Researcher: How can a small helical binder cover exposed hydrophobic side chains while satisfying the polar groups between them? That is the problem on UPF0235 protein DWH78_15465, from Planctomycetota.

Target: MTLSESWASCVKHLRGSVATLSELSAALLQTPDGVVIRVYVQPKARREQIVGMHGDRLKLAVTEPPDKGKATAAVLRLLAASVNIAPSQTETIRGDISRQKDVLLRGLTVPQVAAAILEVLKIAR

Starting minibinder: SEKEREKRLKKVEAAAEKDGSIYKPIKELEKAAKEEGLSPENDKDFRNMMNLLKQTVAAVAAGLMSLEEAAKILELFVDPEFVEEIIKYLRANQ

Modelled complex:
Amino acid sequence: MTLSESWASCVKHLRGSVATLSELSAALLQTPDGVVIRVYVQPKARREQIVGMHGDRLKLAVTEPPDKGKATAAVLRLLAASVNIAPSQTETIRGDISRQKDVLLRGLTVPQVAAAILEVLKIAR
Amino acid sequence: SEKEREKRLKKVEAAAEKDGSIYKPIKELEKAAKEEGLSPENDKDFRNMMNLLKQTVAAVAAGLMSLEEAAKILELFVDPEFVEEIIKYLRANQ
Repeated sequence: MTLSESWASCVKHLRGSVATLSELSAALLQTPDGVVIRVYVQPKARREQIVGMHGDRLKLAVTEPPDKGKATAAVLRLLAASVNIAPSQTETIRGDISRQKDVLLRGLTVPQVAAAILEVLKIAR
Repeated sequence: SEKEREKRLKKVEAAAEKDGSIYKPIKELEKAAKEEGLSPENDKDFRNMMNLLKQTVAAVAAGLMSLEEAAKILELFVDPEFVEEIIKYLRANQ
């Protein structure tokens, strides 16, 4: 394969397949402590799942009700499982009592989180 | 530590911006895309993708990610031929 053919293939791939990943990456922020992920929480759902994008936030469904921190705990557990870290490595840093939450995922990089969530979304389809 | 981790990542990013050697394959991709009218300035999706590629390279160079993990992540973004090019450059700089 010539160099020009290889570059042309890469450009076509980027144009054709990056939209979901681009939307997801907009919800992720690299910090010194890990990745902050911006989420939108749907409580009292039929099942626990990562739903997809809701604006510039990742929409999560949890079965727990919104009161007394139950939905928040379920959100942290779901995120931890999805990116393969312990729940103790997760923390709500904004929106503790809001459907719009910012959650710190300690010890990860943005590419790691983006890849893990993308895989979950592919399977859930 | 988390502070030490951030320091290493920032040092690699700063050195790479100045020297650019570990980013060379990504710079060539950006150049080829620009010739076809696609650039970080005019396309948000392309900009976000290029940032993810650069962050992956920087994470490996900083010792925060293995070459094997990087290859698996990069395969989500670009064709296998380009992944091999990036891994080749990362391995050569270790």

Modeller: All structures and outcomes here are predictions, not measurements, and real binding may differ.

Researcher: What happens with the binder substitutions E69D and F82M?

Modeller: The modelled interface deteriorates sharply, leaving no reliable placement. E69, on helix 4, hydrogen-bonds to target Q112, and F82, on helix 5, lies against target W7 and C10. Shorter reach or the missing ring could be responsible.

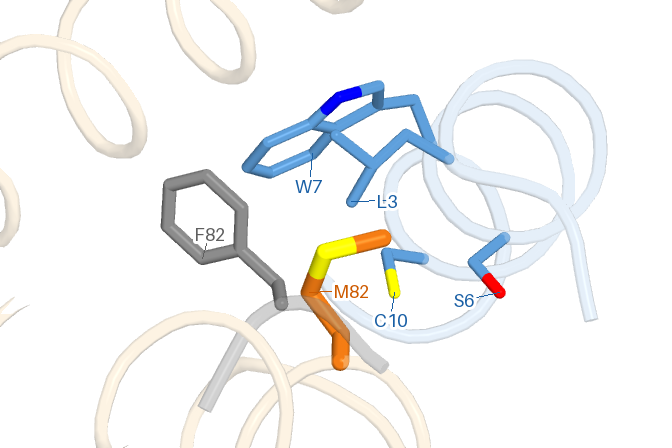
F82M near target W7 and C10, with the old side chain gray, the new orange and target residues blue. The close-ups each come from a single predicted structure, whose polar contacts are dashed; the description keeps to bonds found in a majority of the models.

Researcher: And D45S, Q55E and T56V, on helix 3?

Modeller: It deteriorates badly, and the pose becomes uncertain. Originally D45 hydrogen-bonds to target S22, Q55 meets target V110 and P111, and T56 grazes that proline. A charge may suit that nonpolar patch poorly.

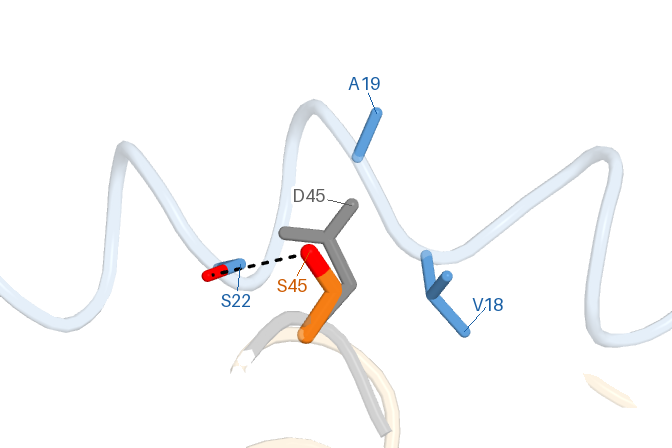
D45S beside target V18, A19 and S22.

Researcher: What about N48L with L76M?

Modeller: Again a large deterioration, without dependable docking. Leucine cannot reproduce the hydrogen bond from N48 to target S22, though changing L76, which rests on target A115, may also matter.

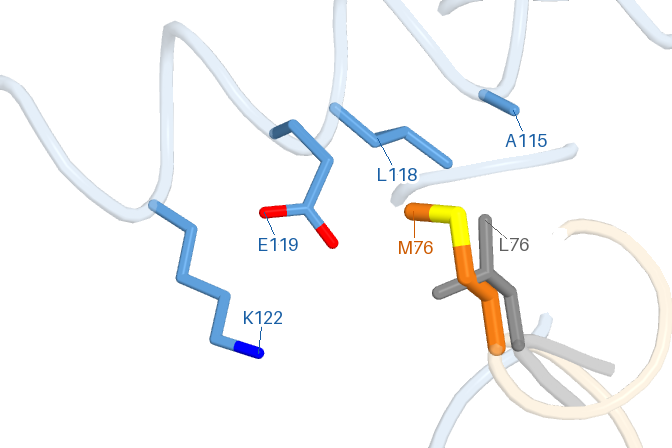
L76M with target A115, L118 and E119.

Researcher: How do A59L, I73L and F82H fare?

Modeller: The interface deteriorates so far that its contacts are unclear. In the starting design, A59 skims target T109 and I73 covers target P111 and Q112. Histidine, more polar than phenylalanine, might fit less well against target W7.

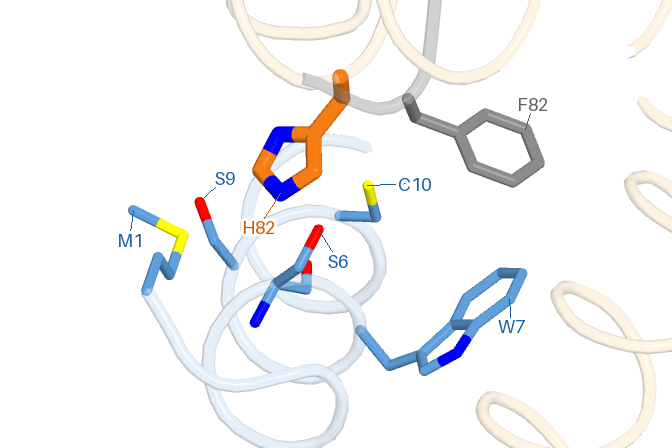
F82H, overlaid on the earlier pose, near target W7 and C10.

Researcher: What do E2Y and V78L do?

Modeller: The modelled interface improves, making this the running best. On helix 1, E2 hardly reaches the target, whereas Y2 lies against target D33, R106 and G107. Loop position 78 only brushes target L14 either way, so the ring seems the likelier contributor.

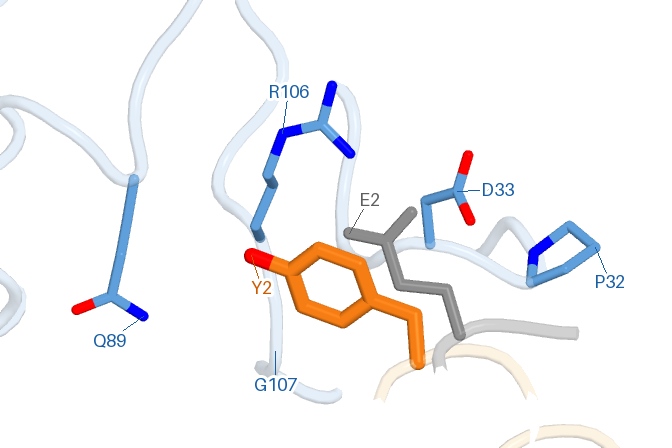
E2Y among target P32, D33, R106 and G107.

Researcher: Building on that, E28G and M49L?

Modeller: A steep deterioration follows, and the binder shifts. M49, on helix 3, spans target V18, L21 and S22, while branched leucine keeps only L21. Glycine loses faint contacts with target S4 and W7 and may loosen helix 2.

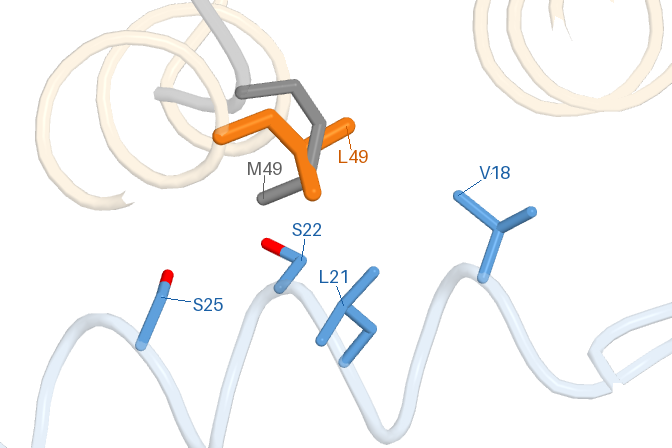
M49L near target V18, L21 and S22, with the old binder overlaid on the new pose.

Researcher: And D45N with E85D?

Modeller: The modelled interface holds about level, so neither is kept. N45 retains the hydrogen bond to target S22, suggesting that the charge is dispensable. On helix 5, D85 settles against target L3, which E85 only grazes.

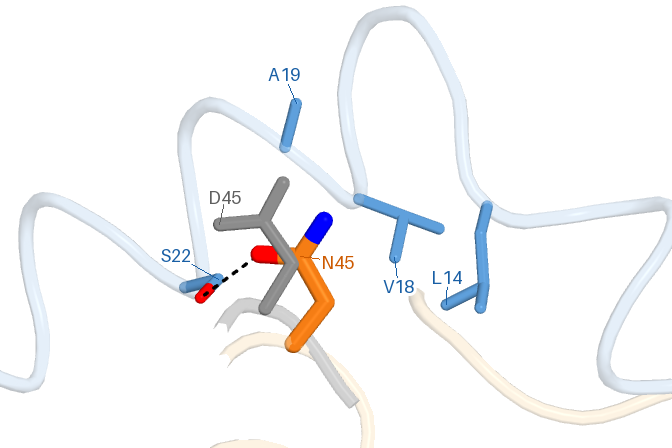
D45N beside target V18, A19 and S22.

Researcher: What comes of Y2E, P25A and N48L?

Modeller: This round deteriorates greatly. Position 2 loses its hold on the target loops, and position 25 trades target W7 for L3. L48 still touches target S22 but cannot hydrogen-bond through its side chain. Each loss could contribute.

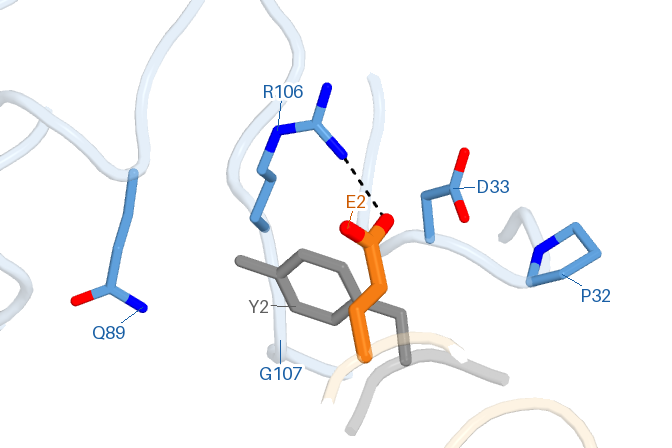
Y2E near target D33, R106 and G107.

Researcher: How about L29F, L52I and Q55E?

Modeller: The interface deteriorates severely, despite wider packing. On helix 2, F29 adds target C10 and L14 to W7 and V11, while I52 adds target L21 and V110. E55 loses target V110, and binder N48 loses its bond to the target backbone. These contacts don't readily explain so large a decline.

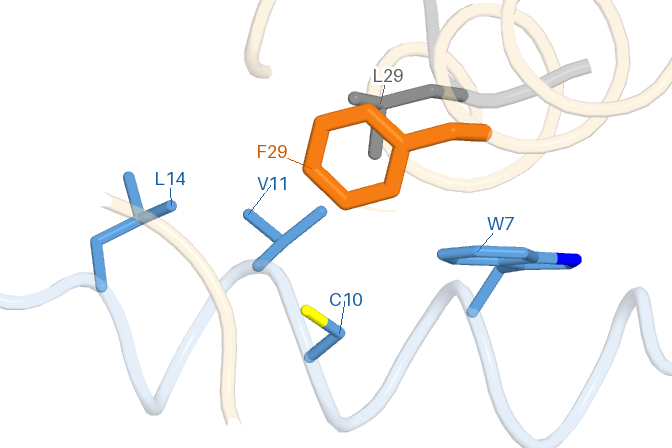
L29F with target W7, C10, V11 and L14.

Researcher: And N48S, E85Y and I86L?

Modeller: It deteriorates. The shorter S48 no longer hydrogen-bonds to target S22, and L86 lets go of target W7. Y85 reaches target M1 and L3, apparently without compensating.

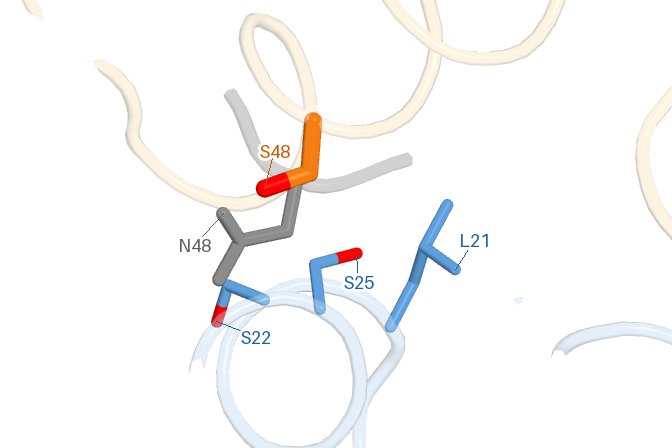
N48S beside target L21, S22 and S25.

Researcher: What follows from K44E, F46A and I73Y?

Modeller: A major deterioration, with no trustworthy pose. Beforehand, K44 and F46 only skim target S22 and L14, respectively. Tyrosine may crowd target P111 and Q112, where I73 fits, or removing the F46 ring may destabilize the binder.

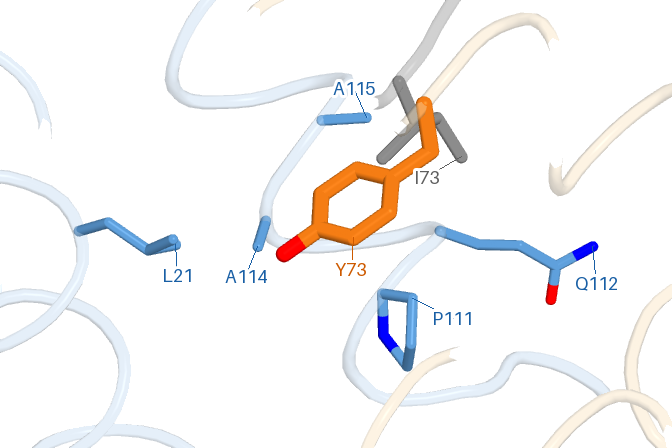
I73Y near target P111, Q112 and A115.

Researcher: What of D45S, I73K and D79I?

Modeller: The modelled interface deteriorates and the pose moves. K73 forms a salt bridge with target E119 but gives up target P111 and Q112, while S45 loses the hydrogen bond to target S22. Loop position 79 keeps its partners. The new charge pair seems insufficient.

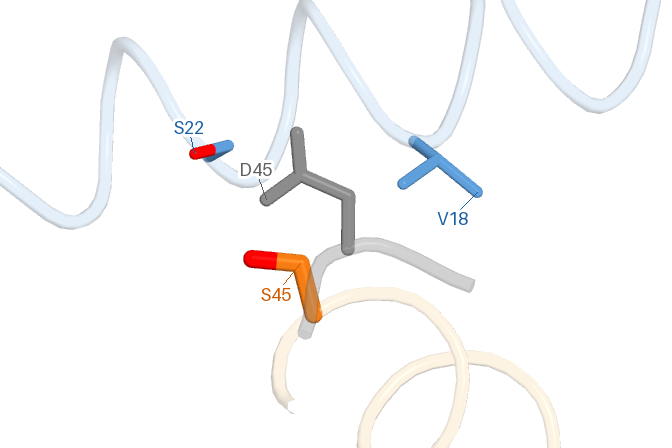
D45S beside target V18 and S22, with the old binder overlaid on the new pose.

Researcher: And L29K, L64T and L76Q?

Modeller: Here the interface deteriorates as the binder repositions. K29 exchanges target W7 and V11 for C10, Q76 loses target L118, and T64 loses a marginal contact with target Q112. Polar side chains probably cover the hydrophobic patches less well.

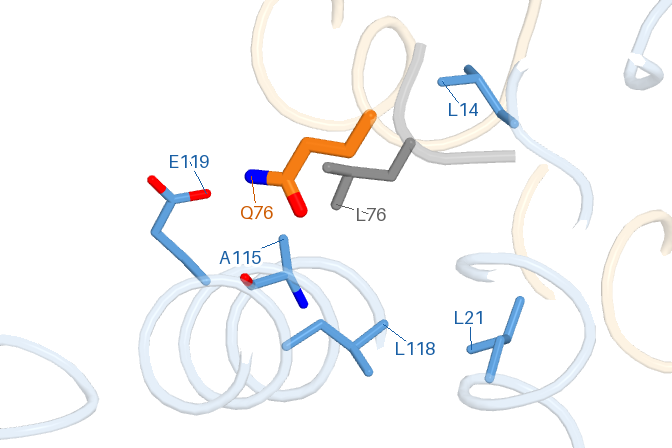
L76Q with target A115, L118 and E119.

Researcher: What about E6Y, E36Q and L64M?

Modeller: The interface improves, and all three join the running best. Y6 extends helix 1's contact from target P32 to Q30 and T31. Q36 hydrogen-bonds to the backbone of target A8, plausibly because an amide can donate where glutamate cannot. Loop residue M64 now rests on target T109. Their separate contributions are unknown.

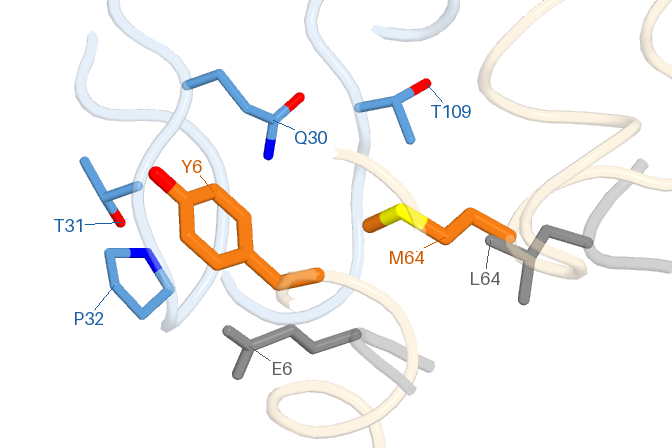
E6Y and L64M with target Q30, T31, P32 and T109.

Researcher: From there, N48D, M65I and E85K?

Modeller: This round improves the modelled interface, and these are carried forward too. D48 keeps a hydrogen bond to target S22, and I65 stays on target Q112. Where E85 barely reaches target L3, K85 bonds to target S6 and lies along W7, perhaps using both its amine and its hydrocarbon stem.

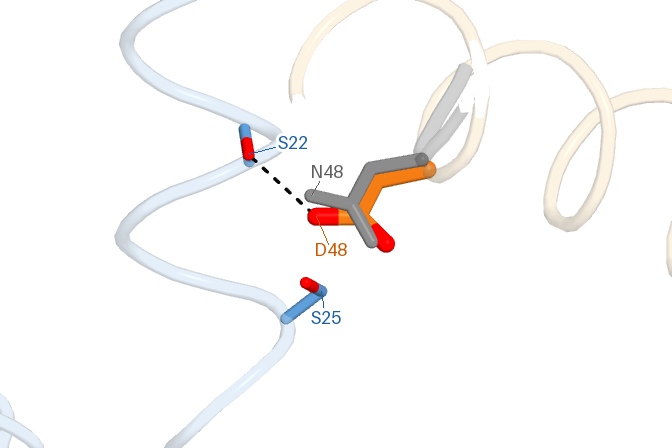
N48D beside target S22 and S25.

Researcher: And L29Y, L52A and I86V?

Modeller: The interface deteriorates. Y29 keeps target W7 and C10, but A52 loses target P111 and V86 loses target W7. The smaller side chains probably leave gaps.

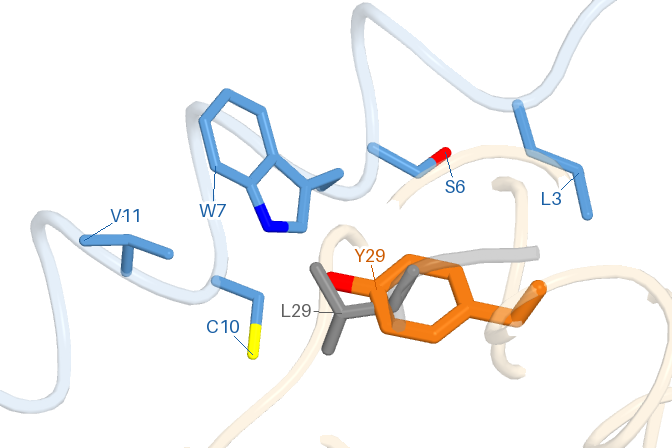
L29Y near target W7, C10 and V11.

Researcher: Which design is best overall?

Modeller: The one carrying E2Y, E6Y, E36Q, N48D, L64M, M65I, V78L and E85K. Its interface is confidently predicted and improves greatly on the start.

Its sequence: SYKERYKRLKKVEAAAEKDGSIYKPIKELEKAAKEQGLSPENDKDFRDMMNLLKQTVAAVAAGMISLEEAAKILELFLDPEFVEKIIKYLRANQ

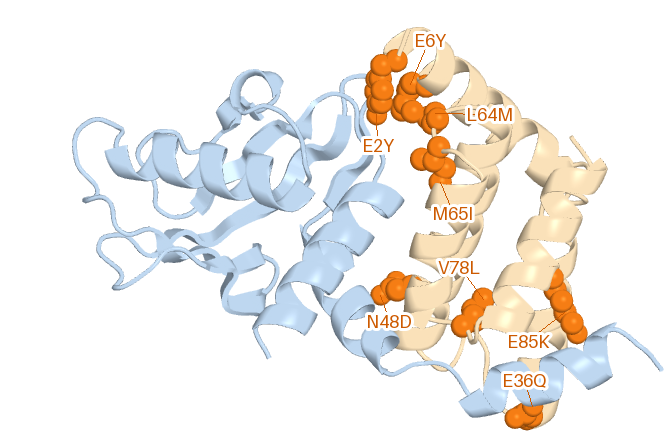
The final complex, with the target pale blue, the binder pale orange and substituted side chains as orange spheres.

Researcher: So what does this target want from a binder?

Modeller: The predictions favor broad hydrophobic coverage edged by hydrogen bonds. Binder tyrosines at 2 and 6 cover the loop around target P32. Binder L29, F82 and I86 surround target W7, M49 and F77 cover the helix around target V18, and L52, I73 and L76 meet the target helix beginning near P111. Among polar positions, they favor aspartate or asparagine at 45 and 48 for target S22, glutamine at 36 for the target backbone, and lysine at 85 for target S6.

They disfavor shrinking 52 or 86, putting lysine at 29 or 73, placing glutamate at 55, and giving up the bonds to target S22. Since the substitutions come in groups, each of these preferences remains an inference.